Minibinder variants against DNA polymerase V

The starting design is a 66-residue minibinder with four helices, and the modelling does not settle on where it sits on its target. That target is DNA polymerase V from Pseudescherichia, and the sequence used may be a single domain of it.

Target sequence: MAKYSDIGAAFAAAVKPDPKRGFIVTTADFLQQLETRHHHWSPEQANRWIARYQTYFRDYTPHEGDERCYFMIGMGRIM

Starting design: SSLKELAEFLAKRFSPEEITKSLENFLSGGSKDPDLRNFAITAATEGYKNGKLSKEQFEKFIKKIQ

Modelled complex:
């Protein structure tokens, strides 16, 4: 398997700064970046991948469903 | 590891000042998390190597992380 796959690059491209929460990634933004790289994933696939491989991000979404918001841990504002 | 890789990617997109602004709560809250400290150091180092920071800006930033 490629060391620095398009998947990791898509995740990094989806990271955005947030003045109150540090760095965030949404499921939707990650899916968008995956699609620009010709990876047509489901939200479930995206969420599973983040949970498995991006261990410095946690799901802090206050609701159920596949549209999640992940915050970088240790940013001091954990909801 | 993956956090260092993320810091390197973000250094290509954002200045260390932008990254520090996003970490403001972490820095003002006094967190001692070594992984996040190393993340910030990595981002600043890449900014310096890429010519985005002067030596003086880099040293000032590293002092803030401590």
């Amino acid at each position: 398997m490629a060391k620095y796959s398009d998947i990791g690059a898509a995740f990094a491209a989806a990271v955005k700064p947030d003045p109150k929460r540090g760095f965030i990634v949404t499921t939707a933004d990650f899916l968008q970046q995956l699609e620009t790289r010709h990876h047509h994933w489901s939200p479930e696939q995206a969420n599973r991948w983040i949970a498995r491989y991006q261990t410095y991000f946690r799901d802090y979404t206050p609701h159920e469903g596949d549209e999640r918001c992940y915050f970088m841990i240790g940013m001091g504002r954990i909801m | 590891s993956s956090l260092k890789e993320l810091a390197e990617f973000l250094a290509k997109r954002f200045s260390p000042e932008e990254i520090t602004k996003s970490l403001e709560n972490f820095l003002s809250g006094g967190s001692k998390d070594p992984d996040l400290r190393n993340f910030a150091i990595t981002a600043a180092t890449e900014g310096y190597k890429n010519g985005k920071l002067s030596k003086e800006q880099f040293e000032k930033f590293i002092k803030k992380i401590q």

All structures and effects on binding here are computational predictions, and none has been measured. Each variant is built on and compared with the baseline, the best design up to that point, and its mutations carry forward only if it becomes the new baseline.

R13Y replaces a long, positively charged side chain in binder helix 1 with an aromatic ring. With the starting pose uncertain, R13 has no assignable target partners. The mutant is predicted to show diminished binding and is dropped. Its pose is also uncertain, so there are no contacts to explain the loss.

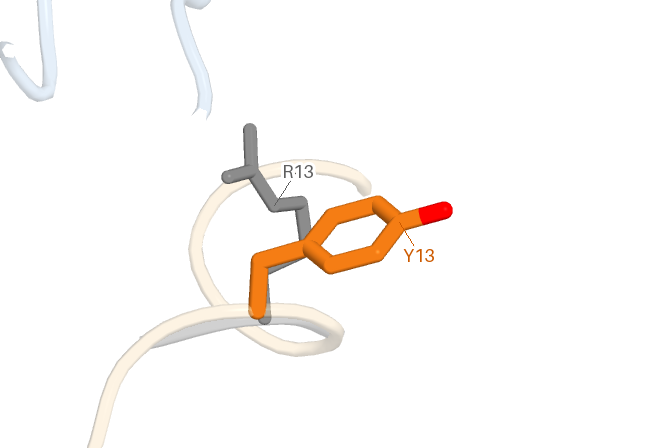
R13Y, with the old binder laid onto the new pose, the old side chain gray and the new one orange; target residues, blue in these close-ups, are too distant to be drawn. Each close-up shows one of several predicted models, with close polar atoms joined by dashes; the text follows the consensus of the predictions, so the two can differ.

L10M+R13M puts methionine at two helix 1 positions, neither with known target contacts. This variant is predicted to bind about as tightly as the baseline and is not kept. It still finds no definite place on the target, so the tie says little about either position.

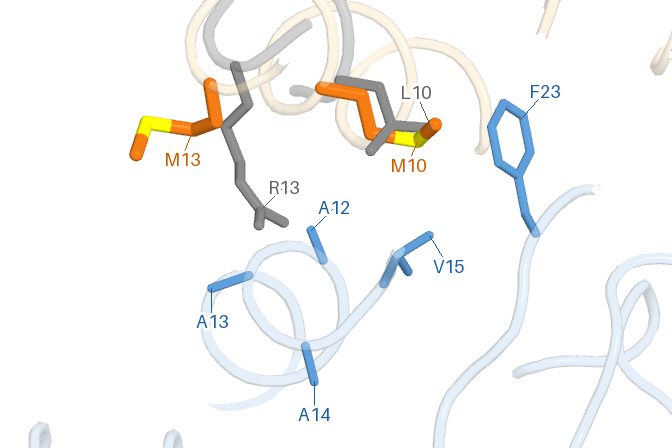
L10M+R13M, with target A12, A13, A14, V15 and F23.

N25L exchanges a polar amide in helix 2, again without assignable contacts, for a hydrophobic side chain of similar size. In the prediction it looks like an improvement, and it becomes the baseline. The binder now has a defined pose, in which L25 rests against target G76 and forms a backbone-to-backbone hydrogen bond with it. Glycine leaves the target's main chain exposed, and leucine probably covers that surface at a lower cost in lost hydration than asparagine. Leucine also favors a helix, which may help.

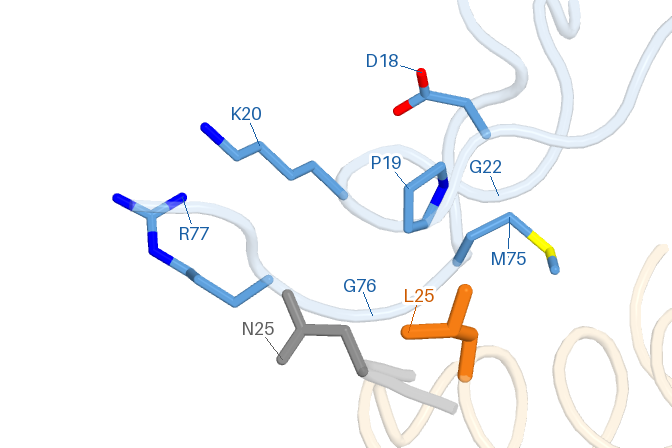
N25L, with target D18, P19, K20, G22, M75, G76 and R77.

F26L shrinks a helix 2 residue that lies against target M75. Following this mutation, the binder is expected to bind as tightly as before, so F26 stays. L26 touches target M72 and I73 instead. Binder L6 gains contact with target V15, and binder R13 rests on target A13 and hydrogen-bonds to its backbone. Meanwhile binder F14 loses target F23, and the L25 backbone hydrogen bond disappears. The gains and losses seem to cancel.

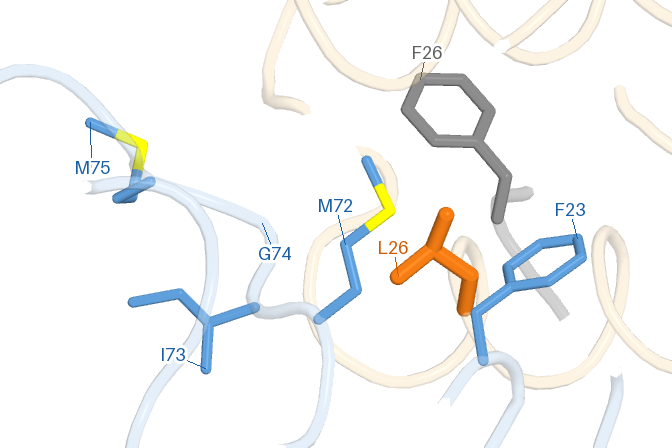
F26L, with target F23, M72, I73, G74 and M75.

G29N+L36V changes two binder helices at once. G29 in helix 2 only grazes target G74, M75 and G76, while L36 in helix 3 leans on target Y56. Once both mutations are made, the binder is predicted to grip more tightly, and the pair enters the baseline. N29 lies against target G74 and hydrogen-bonds to the backbone of G76, while V36 keeps Y56 and adds G74 and M75. Binder D35 also meets target Y56, and binder R13 gains contact and a backbone hydrogen bond with target A13, although L25 loses its hydrogen bond. An amide suits the exposed backbone of a glycine-rich loop, and a smaller side chain at 36 may let that loop come closer. Neither mutation is tested alone, so the credit belongs to the pair.

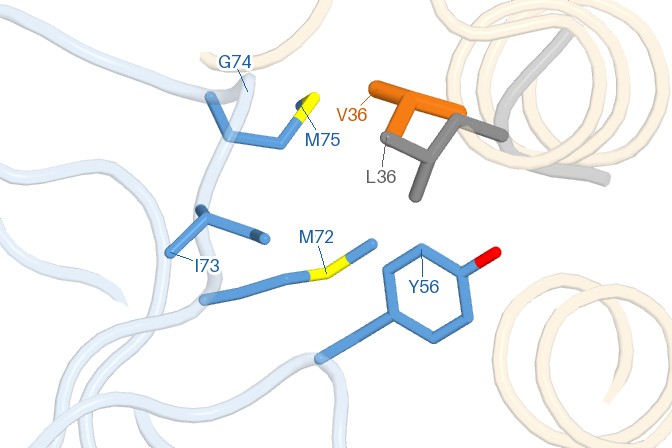
L36V from the double mutant, with target Y56, M72, I73, G74 and M75.

L10H puts a polar ring in helix 1, where leucine touches target V15 and F23. Predicted binding is greatly diminished, and the mutation is discarded. The binder no longer holds a reliable pose. Histidine probably fits poorly between these hydrophobic residues, where its ring nitrogens would lack hydrogen-bond partners.

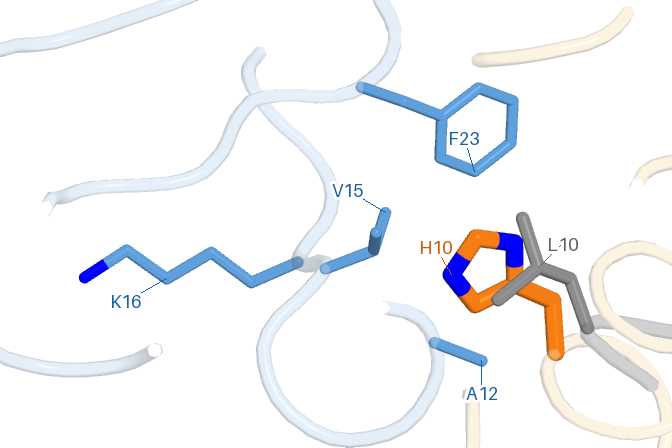
L10H, with target A12, V15, K16 and F23.

F14L trims a residue in the loop after binder helix 1, where phenylalanine contacts target K16, P17 and F23. This variant is predicted to bind far more tightly and becomes the baseline. L14 keeps target P17 and F23 but gives up K16. Elsewhere, binder L6 picks up target V15 and binder L25 reaches target R77, while the R13 side chain no longer rests against target A13. A plausible reading is that leucine supplies the hydrophobic surface this spot needs with less bulk, letting both neighboring helices seat better.

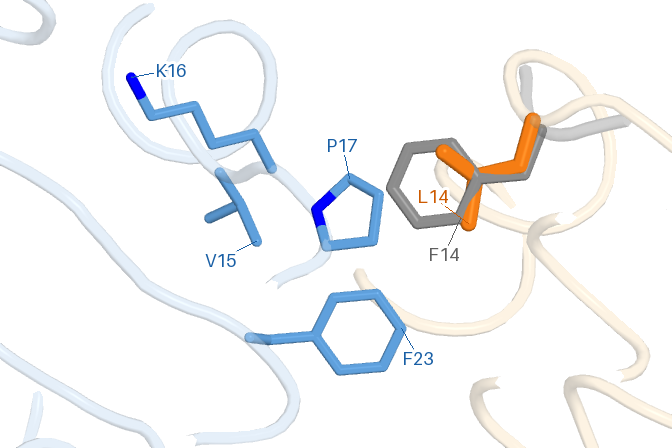
F14L, with target V15, K16, P17 and F23.

T20A shortens a helix 2 residue that has no consistent contact with the target. The modelled result looks like a wash, and T20 stays. Alanine makes no lasting contact either, which suggests the position lies outside the interface.

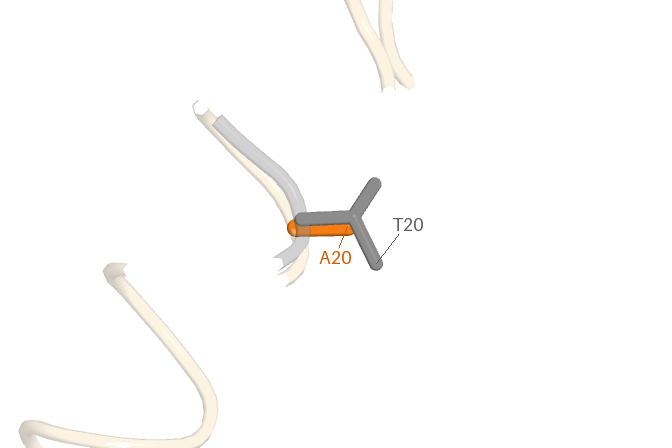
T20A, with no target residue near enough to be drawn.

S2N+A43L enlarges one residue in helix 1 and another in helix 3, neither of which regularly touches the target. With these mutations, binding is expected to match the baseline, and the pair is set aside. N2 brushes target Y4 and Y53, and L43 reaches target F23, but binder L25 loses target R77. The added contacts may be too marginal to matter, or may be offset by that loss.

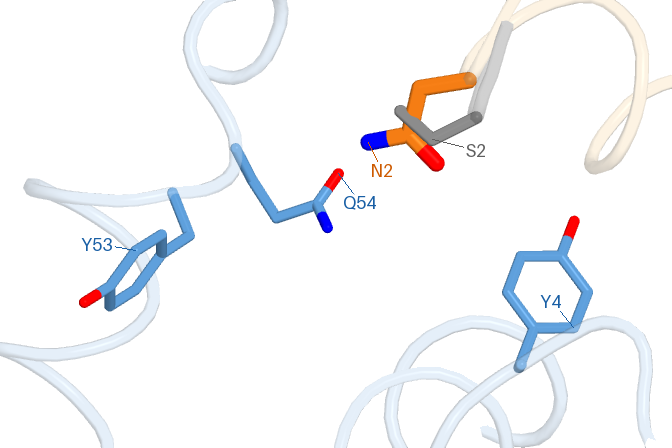
S2N from the double mutant, with target Y4, Y53 and Q54.

S15T adds a methyl group to a binder loop residue with no persistent target partner. Once it is made, the predicted grip is about the same, so S15 is retained. Threonine also stays clear of the target, which probably explains the indifference.

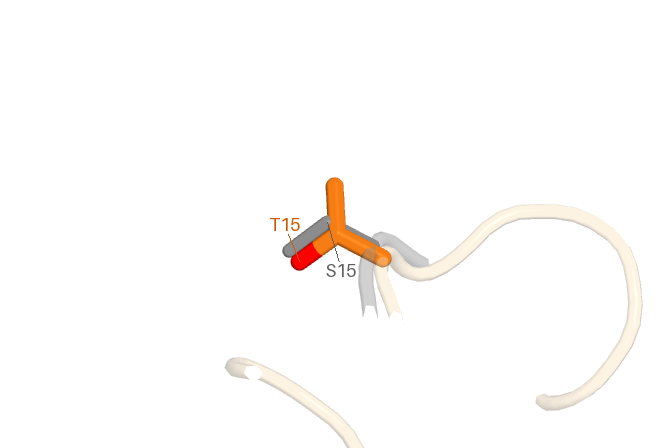
S15T, with no target residue near enough to be drawn.

L3I moves the branch point of a helix 1 side chain that sits against target Y56 and M72. Computed binding is diminished, and L3 stays. I3 touches the same residues, so the contacts do not explain the drop. Branching next to the backbone may worsen the fit or make the helix less favorable.

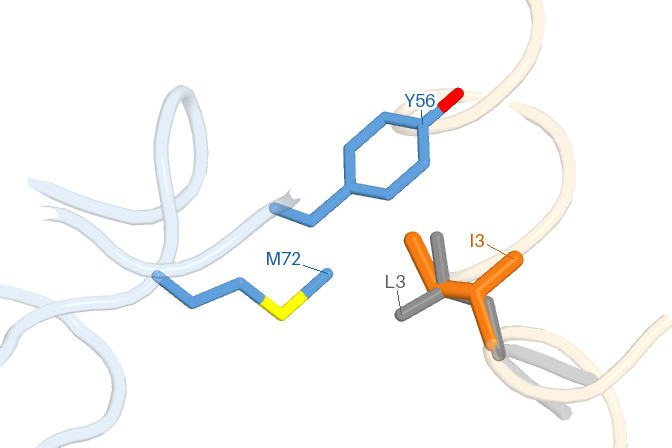
L3I, with target Y56 and M72.

K63R swaps one positive residue for another in helix 4, at a position without regular target contact. The variant is predicted to bind about as tightly as the baseline and is not adopted. Arginine does not engage the target either, and it preserves the charge, so the interface likely sees little difference.

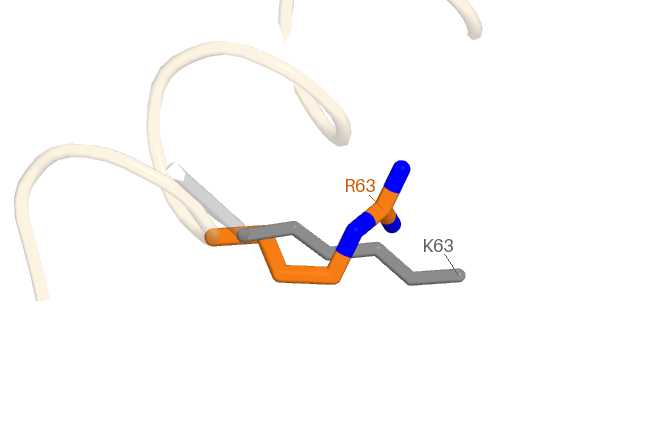
K63R, with no target residue near enough to be drawn.

L6E introduces a negative charge in helix 1, where leucine nestles among target A12, V15 and F57. In the prediction this looks like a large step backward, and it is rejected. The pose becomes uncertain. The likely cause is that a carboxylate would have to shed water to enter this nonpolar patch, with no opposite charge among those residues to compensate.

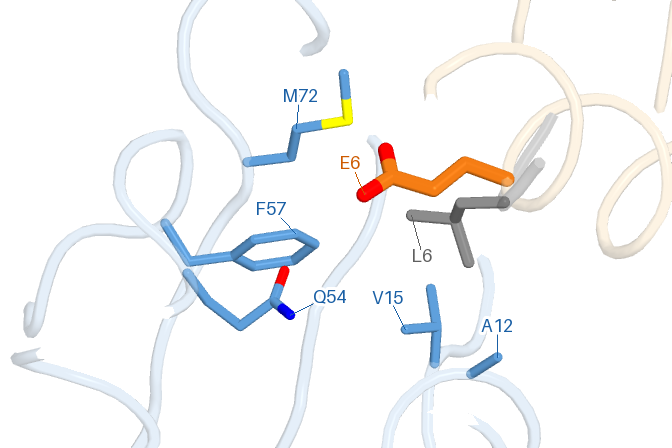
L6E, with the variant laid onto the earlier design's pose and target A12, V15, Q54, F57 and M72 drawn.

L10Y places a large aromatic side chain where leucine meets target V15 and F23. Following this mutation, the binder is expected to bind far less tightly, so L10 stays. As with histidine, no dependable pose remains. Both replacements are rigid rings bearing polar atoms, so the site seems to prefer a flexible, nonpolar side chain, though shape and polarity cannot be separated here.

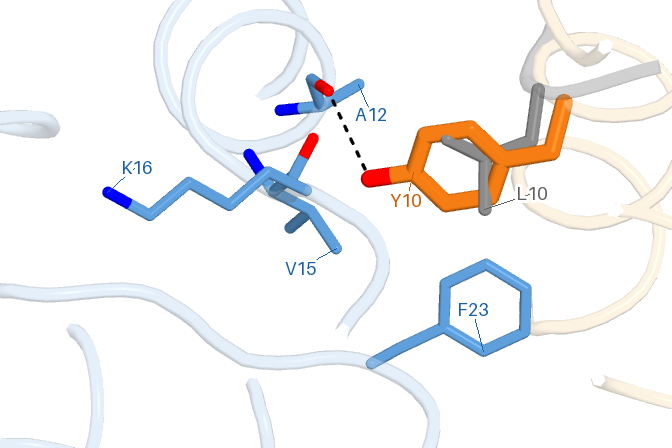
L10Y, with target A12, V15, K16 and F23.

L14K puts a positive charge on the binder loop residue that covers target P17 and F23. Once it is made, the modelled grip is far looser, and the baseline keeps L14. The binder again lacks a settled position. Lysine probably covers the proline and phenylalanine rings poorly, and its charge may be unwelcome near target K16. Taken with the phenylalanine result, this points to a medium-sized hydrophobic residue at 14.

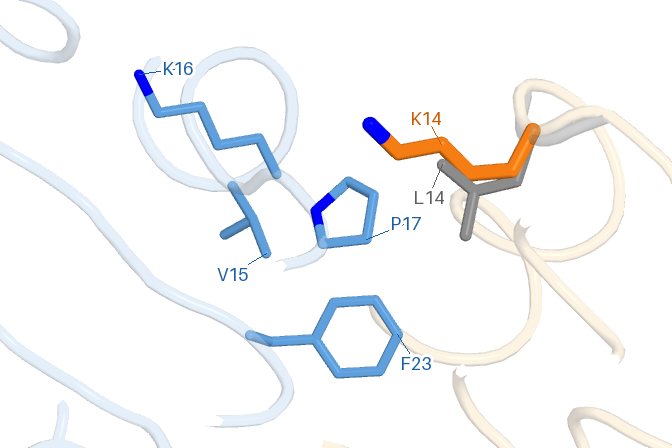
L14K, with the variant laid onto the earlier design's pose and target V15, K16, P17 and F23 drawn.

R13K alters the helix 1 residue that hydrogen-bonds to the backbone of target A12, A13 and V15. Predicted binding is preserved, and R13 is retained. K13 still bonds to the backbone of target A13 and V15, though not A12. Backbone carbonyls are left exposed where a helix ends, as the target's does here, and either long, positive side chain appears able to cap them.

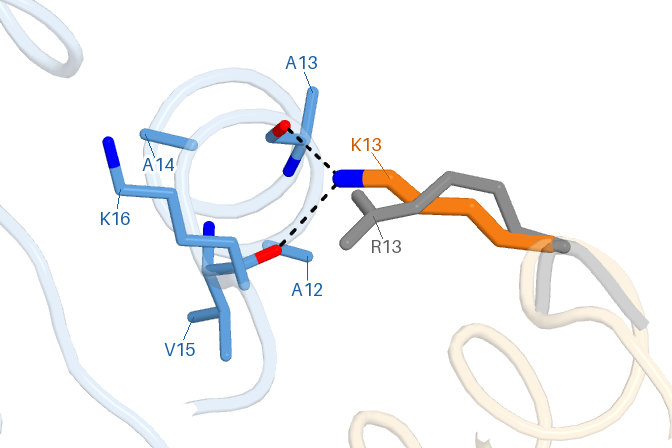
R13K, with target A12, A13, A14, V15 and K16.

R13W puts a bulky indole in place of the same arginine and its links to the target backbone at A12, A13 and V15. This variant is predicted to bind far less tightly and is discarded. W13 makes no lasting target contact, and binder L25 loses target R77. Tryptophan probably cannot present a donor to those carbonyls as arginine and lysine do. The earlier loss with tyrosine agrees, but that result and the methionine tie come from designs without a defined pose and are weak evidence.

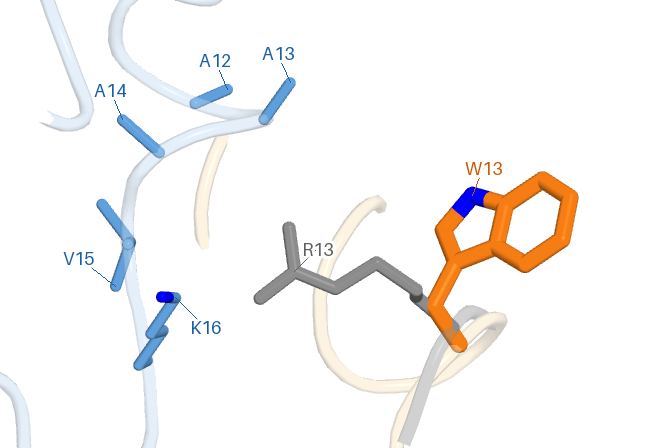
R13W, with target A12, A13, A14, V15 and K16.

V36F enlarges the helix 3 residue that touches target Y56, G74 and M75. The modelled result looks like a step backward, and V36 stays. F36 keeps those partners and adds target M72 and I73. However, binder N29 shifts from target G74 toward G76 and R77, binder L6 loses target V15, and binder L25 loses target R77. The ring seems to gain local contact at the cost of disturbing the fit elsewhere.

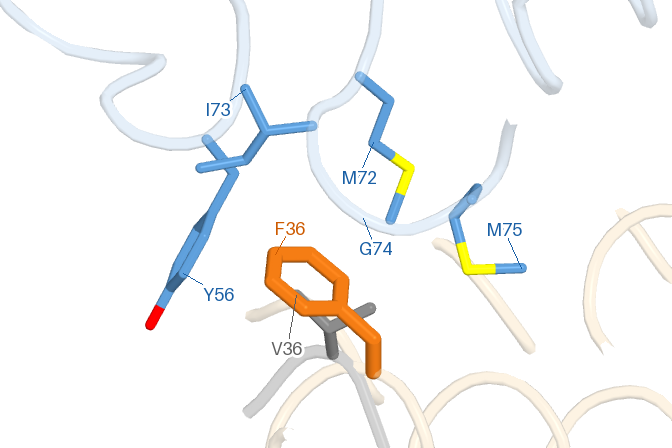
V36F, with target Y56, M72, I73, G74 and M75.

D35Y replaces a helix 3 aspartate that both lies against target Y56 and hydrogen-bonds to it. Following this mutation, binding is expected to stay about level, so D35 is kept. Y35 touches target Y56 without the hydrogen bond, and binder D33 now touches it too. The added contact may make up for the lost polar interaction.

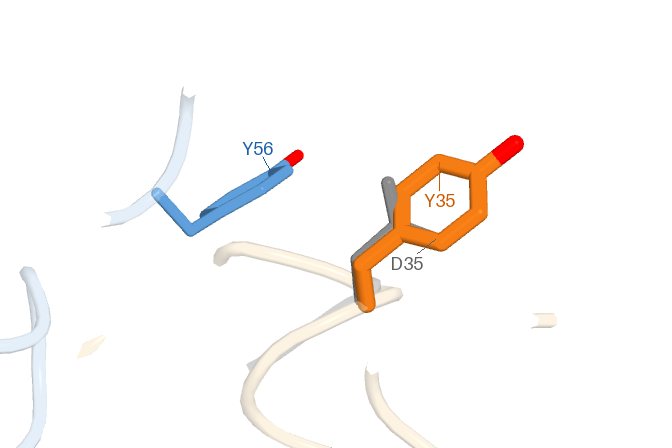
D35Y, with target Y56.

The best design overall is the starting sequence with F14L+N25L+G29N+L36V. It is predicted to bind far better than the start, and its modelled interface is well defined.

Final design: SSLKELAEFLAKRLSPEEITKSLELFLSNGSKDPDVRNFAITAATEGYKNGKLSKEQFEKFIKKIQ

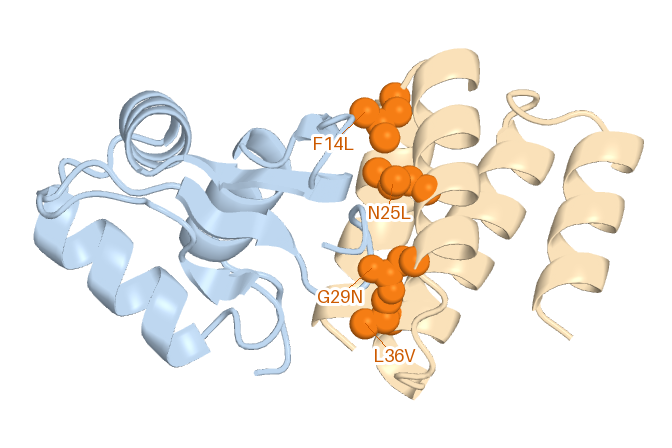
The final complex, with the target pale blue, the binder pale orange and the side chains that differ from the start as orange spheres.

The predictions favor a binder that covers the target's hydrophobic surface with medium-sized aliphatic side chains. Leucine is preferred at binder position 3 against target Y56 and M72, at 6 against A12, V15 and F57, at 10 against V15 and F23, and at 14 against P17 and F23. The target loop from G74 to I78 is best served, among the variants tried, by binder L25 together with the N29 and V36 pair. Binder F26 lies on target M75, and leucine does about as well there. Binder F9, against target A12 and A13, and binder F39, against target F23, M72 and M75, also belong to the interface but are untested.

The favored polar contacts mainly go to the target's backbone: arginine or lysine at binder position 13 for the helix end around A13, and asparagine at 29 for G76. The hydrogen bond from binder D35 to target Y56 appears replaceable, and the modest changes at binder positions 15, 20 and 63 make little predicted difference. The predictions argue against charge at 6 or 14, polar rings at 10, aromatic residues at 13, isoleucine at 3, and the bulk of phenylalanine at 14 or 36, even where it touches more of the target.